An isoleucine, flanked by charged residues, stands out from a helix of the target, a bacterial PIN domain-containing protein. The binder is a 69-residue minibinder that lays its second and third helices across this site. All structures and outcomes here are computed, and experiments might show something different.

Target sequence: MTRCVVDTNVPIVANGRADEGSSLPSIDCRQAAVEFLIKLRATGRVVLDLAGEIQSEYRHKLLPSGQPGVGDRFYQIVLSSDPRLVEFIPLPKTPNGNYADFPADPRLERFDPSDRKFAALSRREQIPVINATDSDWLEHREALTANGIEIRFLCGCEPSTWFERPANRRRKSSNRRR

Starting binder: MSEEEREKRERERELREILDEIFDGSDGDDSDDEKIVKRFLMSEVRSVAGDEEYLERVKKFIKRIAKLI

Modelled complex:
């Protein structure tokens, strides 16, 4: 039974969609995200904060109705709240609105505030954060790891391979065009 | 019909045969998970049908996914 915290970009990538401001995921990255979510459904459990901040972020990015993709199906499972598949854990905040479990490390002062709930939950529960295409996790990996936050990079640690390249079609085995 | 279109159709048919074998179905309907995964795999087939290198990687991926569901 593998417990994990899933960054929103994972189901977005599994749907084959670009997050705002990003390119479409590469075929390899999309396949990795899809395979992960299918495996998670079978053998794992996703952990979310009890206050619903992670679920609220999923709601903004995923479409559980109509013709759902693999990432949208993951969100349907979260909405089902099936305790065999989904755990909700209290994630306390300090009086100033930060997460009590987020490290007080100066190297993380620029860590994206929207990612802090995932990091804090991971630290609190001692379980990995699953990432596909968010470079914020990679950029801060050393500091996060030093504070007991393990990150799993489904698409590897070379961001240039996370996204489709504009003119990089396999059919152009002929010459490049310019 | 051009040779490229013929080759694309043959690759697509080959992948569809693999999918049909894996998802030959029970006597009832596929589960929601199976329907969603099959739709994703069909989309991948259409997306890579013109590229022989990706075709082989997608075949391997389909077989790997089939073991998971």
């Amino acid at each position: 039974m593998t417990r994990c915290v899933v960054d929103t970009n994972v189901p977005i990538v599994a749907n084959g969609r670009a997050d705002e401001g990003s390119s479409l995921p590469s075929i390899d990255c999309r396949q990795a995200a899809v395979e992960f979510l299918i495996k998670l459904r079978a053998t794992g459990r996703v952990v979310l904060d009890l206050a619903g901040e992670i679920q609220s972020e999923y709601r903004h990015k995923l479409l559980p109705s109509g013709q759902p993709g693999v990432g949208d199906r993951f969100y349907q499972i979260v909405l089902s709240s099936d305790p065999r598949l989904v755990e909700f854990i209290p994630l306390p905040k300090t009086p100033n609105g930060n997460y009590a479990d987020f490290p007080a490390d100066p190297r993380l002062e620029r860590f994206d505030p929207s990612d802090r709930k995932f990091a804090a939950l991971s630290r609190r529960e001692q379980i990995p954060v699953i990432n596909a295409t968010d470079s914020d996790w990679l950029e801060h990996r050393e500091a996060l790891t030093a504070n007991g936050i393990e990150i799993r990079f489904l698409c590897g640690c070379e961001p240039s391979t996370w996204f489709e390249r504009p003119a990089n079609r396999r059919r152009k085995s002929s010459n490049r065009r310019r | 019909m051009s040779e490229e279109e013929r080759e694309k159709r043959e690759r697509e048919r080959e992948l569809r045969e693999i999918l049909d074998e894996i998802f030959d179905g029970s006597d009832g309907d596929d589960s929601d998970d199976e329907k969603i995964v099959k739709r994703f795999l069909m989309s991948e087939v259409r997306s890579v049908a013109g590229d022989e290198e990706y075709l082989e990687r997608v075949k391997k991926f389909i077989k790997r996914i089939a073991k998971l569901i």

All mutations are in the binder, and each trial modifies the current lead, initially the starting design.

## Trial 1: Positions 47 and 51

In Ser47→Arg + Asp51→Asn, the serine only grazes the target's Arg169 and the aspartate has no lasting contact. The model expects improved binding, and this becomes the current lead. Arg47 reaches the target's Ile27, Pro25 backbone and Glu164. Its new hydrogen bond and salt bridge may outweigh repulsion from the target's Arg30, though its effect is not isolated.

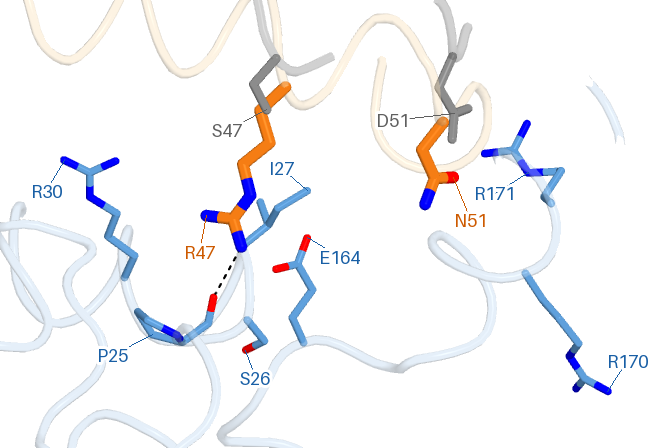
Ser47→Arg + Asp51→Asn near the target's Pro25, Ile27, Arg30 and Glu164, with old side chains gray, new ones orange and target residues blue. Throughout, dashed lines are the polar contacts of just the one model drawn; some don't hold up in repeat predictions, and the text doesn't count them.

## Trial 2: Positions 4 and 61

Glu4→Tyr + Phe61→Trp replaces a salt-bridge partner of the target's Arg171 and a ring resting on its Gln31. In simulations, the variant is predicted to bind less favorably than the current lead. Trp61 still meets Gln31, but Tyr4 makes no stable contact. The lost charge pair or the bulkier ring could be responsible.

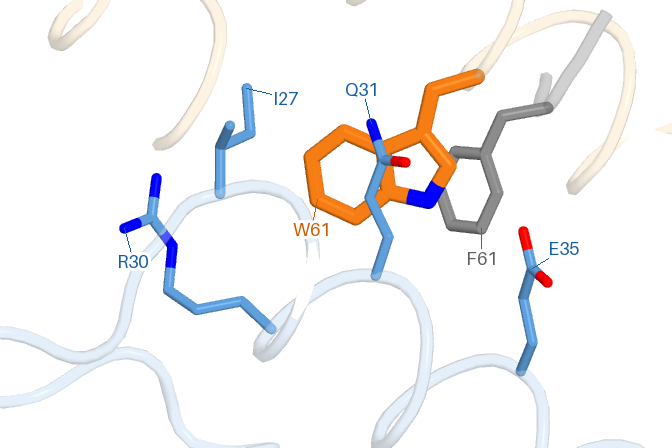
Phe61→Trp beside the target's Ile27, Gln31 and Glu35.

## Trial 3: Positions 39, 40 and 44

Arg39→Leu + Phe40→Tyr + Glu44→Val alters helix 2. On the target, the arginine hydrogen-bonds to the Pro68 backbone, the phenylalanine covers Arg30, Val34 and Val70, and the glutamate engages Arg30 and Gln31. Predicted affinity declines sharply. Leu39 lies against the target's Arg73, Tyr40 loses Val70, and Val44 scarcely reaches Arg30. Removing polar partners is a plausible cause.

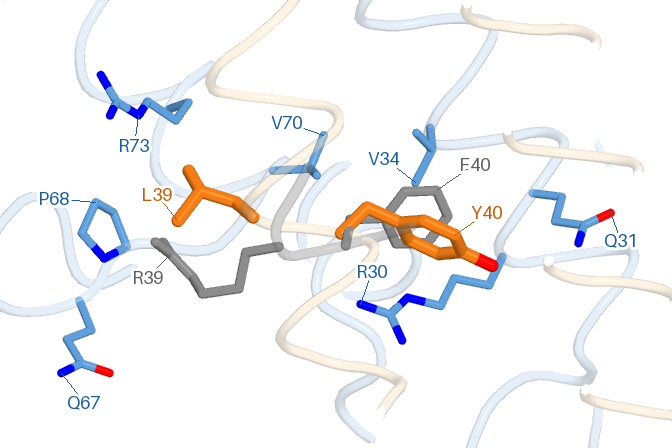
Phe40→Tyr and Arg39→Leu with the target's Arg30, Val34, Pro68, Val70 and Arg73.

## Trial 4: Positions 36, 40 and 68

Next comes Ile36→Phe + Phe40→Leu + Leu68→Gln. Ile36 contacts the target's Pro68, Gly69, Val70 and Arg73, Phe40 its Arg30 and valines, and Leu68 its Ile38 and Lys39. Binding drops steeply, per the model. No reliable pose emerges, so contacts cannot show which change matters.

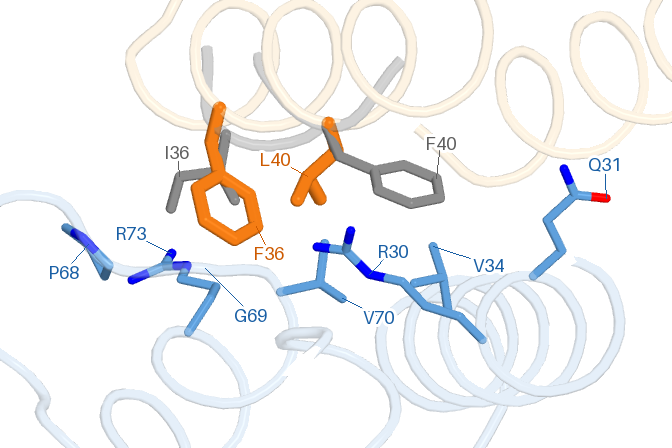
Ile36→Phe and Phe40→Leu, overlaid on the earlier pose, near the target's Val34, Pro68, Val70 and Arg73.

## Trial 5: Positions 35, 57 and 64

In Lys35→Glu + Arg57→Lys + Arg64→Lys, the original lysine has no target partner, while the arginines pair with the target's Asp28 and Glu35, respectively. This form is predicted to perform better and becomes the current lead.

Both salt bridges survive as the pose shifts. Lys57 adds packing on the target's Ile27 and Asp28 and a backbone hydrogen bond to Gln31. Phe61 spreads onto the target's Val34 and Glu35, while Arg47 trades its earlier partners for the target's Leu24. Lysine's smaller charged group may let helix 3 settle more snugly.

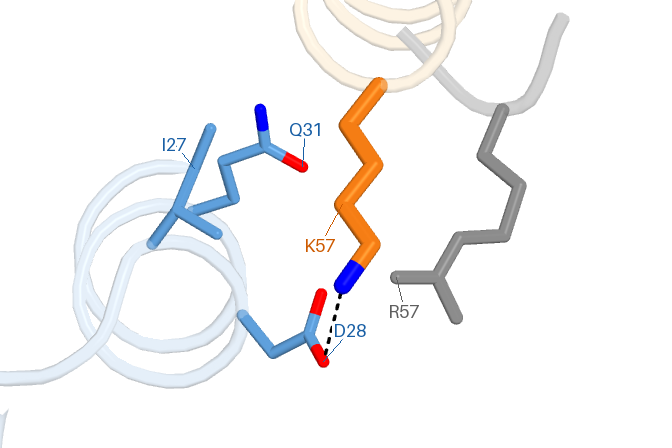
Arg57→Lys beside the target's Ile27, Asp28 and Gln31.

## Trial 6: Positions 49, 61 and 64

Ala49→Asp + Phe61→Trp + Lys64→Arg changes a noncontacting alanine, the ring on the target's Gln31, Val34 and Glu35, and the lysine paired with that glutamate. The model expects diminished binding, so the current lead stands. Arg64 keeps the salt bridge, but Trp61 gives up Val34 and Glu35 for the target's Ile27. Together with trial 2, this suggests that tryptophan fits less well.

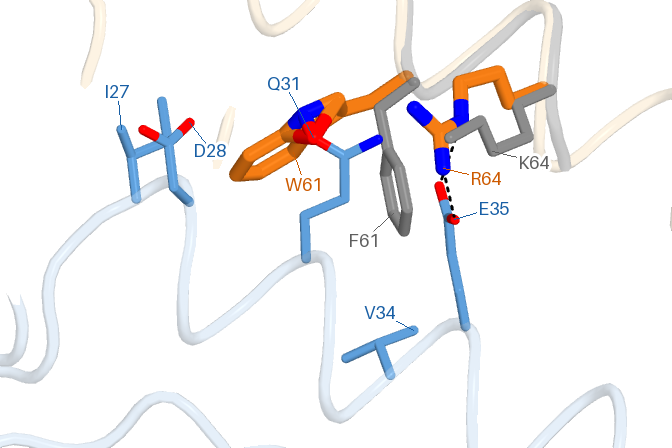
Phe61→Trp and Lys64→Arg with the target's Ile27, Gln31, Val34 and Glu35.

## Trial 7: Positions 49 and 68

In Ala49→Ser + Leu68→Gln, only the leucine touches the target, at Ile38 and Lys39. The simulated complex is much less favorable. Gln68 keeps Lys39 and hydrogen-bonds to the target's Glu35, but leaves Ile38. An exposed hydrogen bond competes with water and probably cannot repay the lost nonpolar packing.

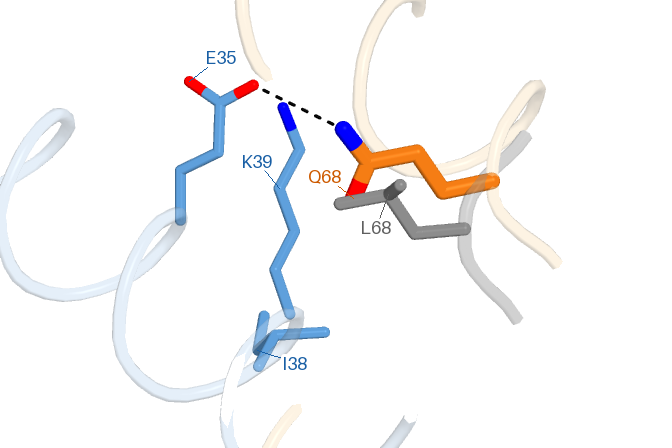
Leu68→Gln beside the target's Glu35, Ile38 and Lys39.

## Trial 8: Positions 40, 54 and 64

Phe40→Lys + Tyr54→Thr + Lys64→Arg replaces a ring on the target's Gly16, Arg30 and Val34, another that touches its Ile27 and hydrogen-bonds to its Glu164, and the partner of its Glu35. Computed affinity falls greatly, with no dependable pose. Lys40 would bring positive charge near Arg30, and threonine lacks tyrosine's reach, but both explanations are conjecture.

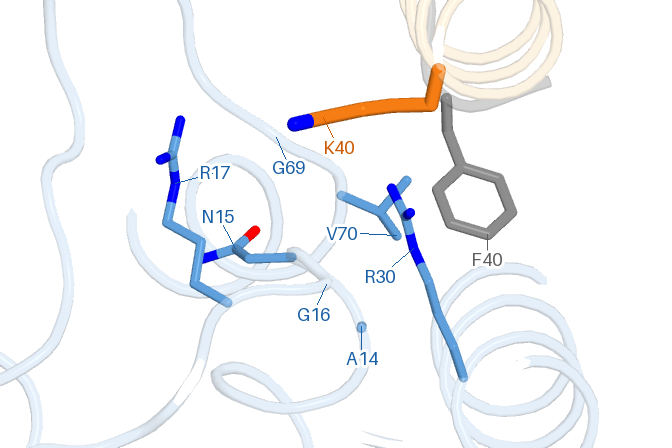
Phe40→Lys near the target's Gly16, Arg30 and Val70.

## Trial 9: Positions 36, 49 and 54

Ile36→Val + Ala49→Tyr + Tyr54→Arg changes the isoleucine on the target's Pro68–Val70 loop, the noncontacting alanine, and the tyrosine on its Ile27 and Glu164. Modelled binding drops markedly. Val36 no longer reaches Pro68. Arg54 forms a salt bridge with Glu164, but both it and Lys57 leave Ile27. The added charge pairing apparently fails to offset the lost packing.

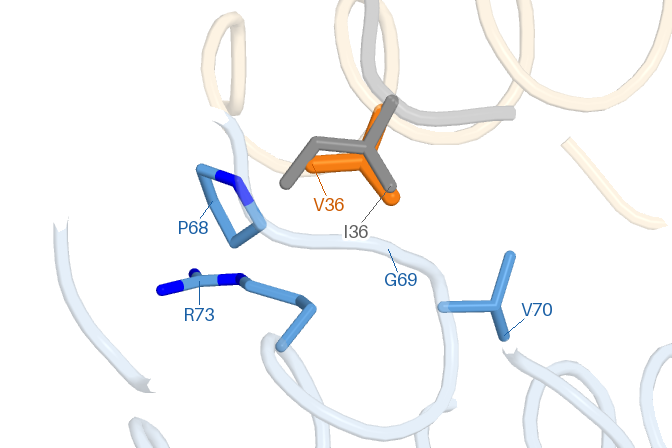
Ile36→Val against the target's Pro68, Gly69, Val70 and Arg73.

## Trial 10: Positions 29, 36 and 55

In Asp29→Asn + Ile36→Phe + Leu55→Ala, only the isoleucine contacts the target, along Pro68–Val70 and Arg73. This form is predicted to outperform the current lead and replaces it. Phe36 keeps the same partners, perhaps covering them more fully, although the other mutations may contribute. Ile65 gains the target's Glu35, while Arg39 loses its hydrogen bond. Phe36 alone therefore seems an unlikely explanation for trial 4.

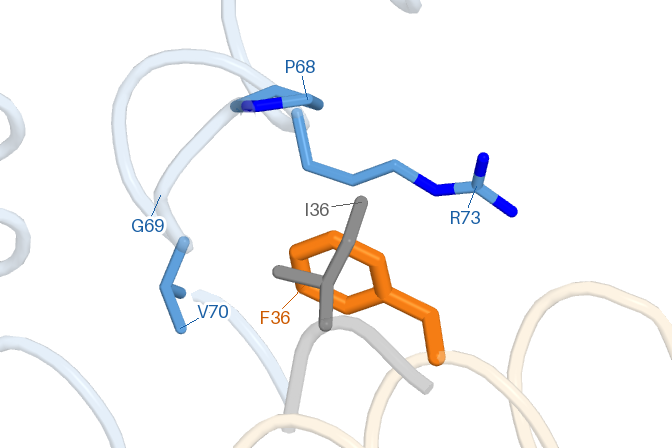
Ile36→Phe against the target's Pro68, Gly69, Val70 and Arg73.

## Trial 11: Positions 32, 42 and 44

In Asp32→Glu + Met42→Lys + Glu44→Val, the aspartate brushes the target's Arg73, the methionine has no partner, and the glutamate pairs with its Arg30. The model expects greatly diminished binding. Glu32 gains a salt bridge to Arg73, but Val44 cannot pair with Arg30, and Tyr54 loses its contacts. As in trial 3, leaving Arg30 without its acid may be costly.

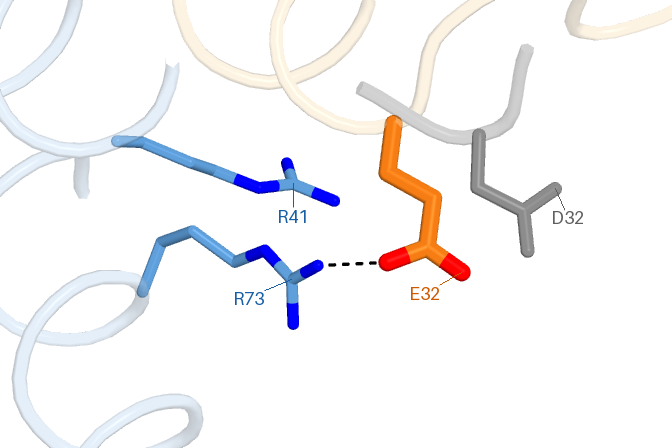
Asp32→Glu near the target's Arg41 and Arg73.

## Trial 12: Positions 16, 40 and 69

Arg16→Leu + Phe40→His + Ile69→Leu changes a noncontacting arginine, the ring on the target's Val34 and Val70, and a terminal residue that skims its Ile38. In simulations, the variant is predicted to bind more favorably, and it becomes the current lead.

His40 retains both valines, and Leu69 packs against Ile38, as Asp33 now does. Asp32 pairs with the target's Arg41, and Arg39 regains its hydrogen bond. Fuller coverage of Ile38 may explain the gain, while histidine preserves a compact, flat ring.

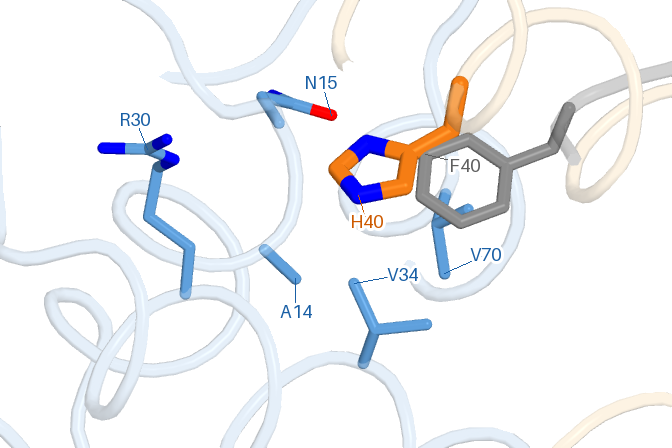
Phe40→His near the target's Arg30, Val34 and Val70.

## Trial 13: Positions 12, 28 and 68

In Glu12→Lys + Gly28→Glu + Leu68→Gln, only the leucine has a target contact, with Lys39. Predicted affinity declines heavily, and the model cannot place the binder with confidence. Gln68 is shared with trials 4 and 7, which casts suspicion on it, though replacing a loop glycine could also strain the binder.

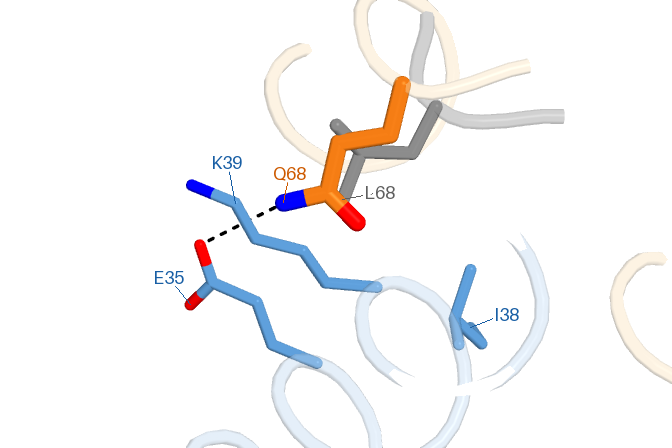
Leu68→Gln near the target's Glu35, Ile38 and Lys39.

## Trial 14: Positions 32, 44 and 49

Asp32→Glu + Glu44→Val + Ala49→Ser alters the acids paired with the target's Arg41 and Arg30, plus the noncontacting alanine. Binding falls substantially in the model. Glu32 bridges the target's Arg41 and Arg73, and His40 hydrogen-bonds to Arg30, but the salt bridge from position 44 is gone. That recurring loss is the likeliest cause, although Glu32 is not cleared.

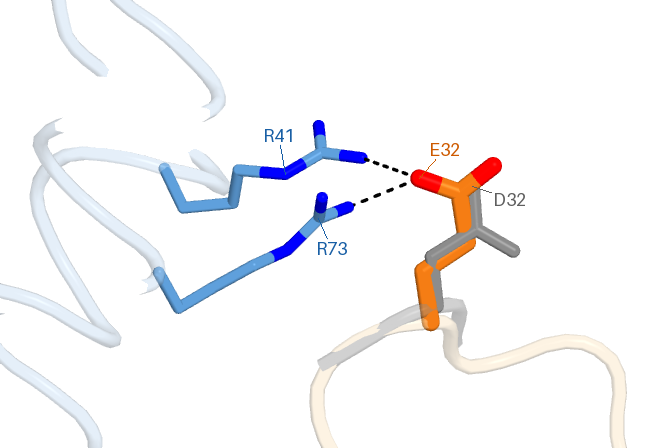
Asp32→Glu with the target's Arg41 and Arg73.

## Trial 15: Positions 39 and 49

In Arg39→Leu + Ala49→Ser, the arginine hydrogen-bonds to the target's Pro68 backbone and the alanine has no partner. This form is predicted to perform far worse than the current lead. Leu39 makes no lasting contact, and Asp32 loses the target's Arg41. The missing hydrogen bond may matter, but trial 10 improved without it. Ser49 also accompanies large predicted losses in trials 7 and 14, and may destabilize the helix.

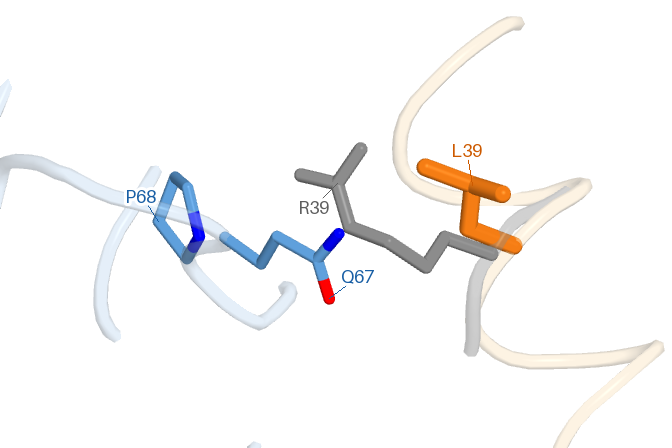
Arg39→Leu near the target's Gln67 and Pro68.

## What the target wants

The best design comes from trial 12 and also carries the mutations of trials 1, 5 and 10. It has a confidently modelled interface and is predicted to bind far better than the starting design.

Final binder: MSEEEREKRERERELLEILDEIFDGSDGNDSDDEEFVKRHLMSEVRRVAGNEEYAEKVKKFIKKIAKLL

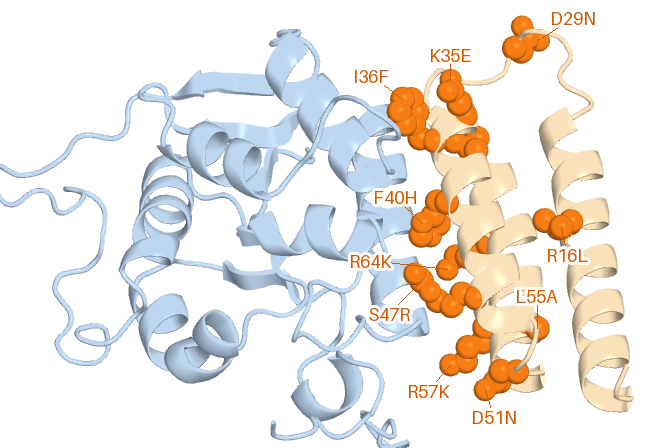
The final complex, with the target pale blue, the binder pale orange and side chains that differ from the start as orange spheres.

The predictions favor nonpolar cover for the target's Ile38 and Lys39, supplied by the binder's Val37, Ile65, Leu68 and Leu69. They also favor rings: Phe36 on the target's Pro68 and Arg73, His40 or Phe40 on its valines, Tyr54 on its Ile27, and Phe61 on its Gln31, Val34 and Glu35.

Around this packing, the favored designs match charges. The binder's Asp32, Asp33 and Glu44 meet the target's Arg41, Arg73 and Arg30, while Lys57 and Lys64 meet its Asp28 and Glu35. The binder's Arg39 and Arg47 donate hydrogen bonds to the backbone of target loops.

The predictions argue most consistently against Gln68, Val44, Leu39 and Trp61 in the binder, and against removing the rings at 40 and 54, with Ser49 and Glu32 also suspect. No mutation is tested alone, so these preferences are inferences. Across them, a new polar contact seldom appears to compensate for lost packing or a broken salt bridge.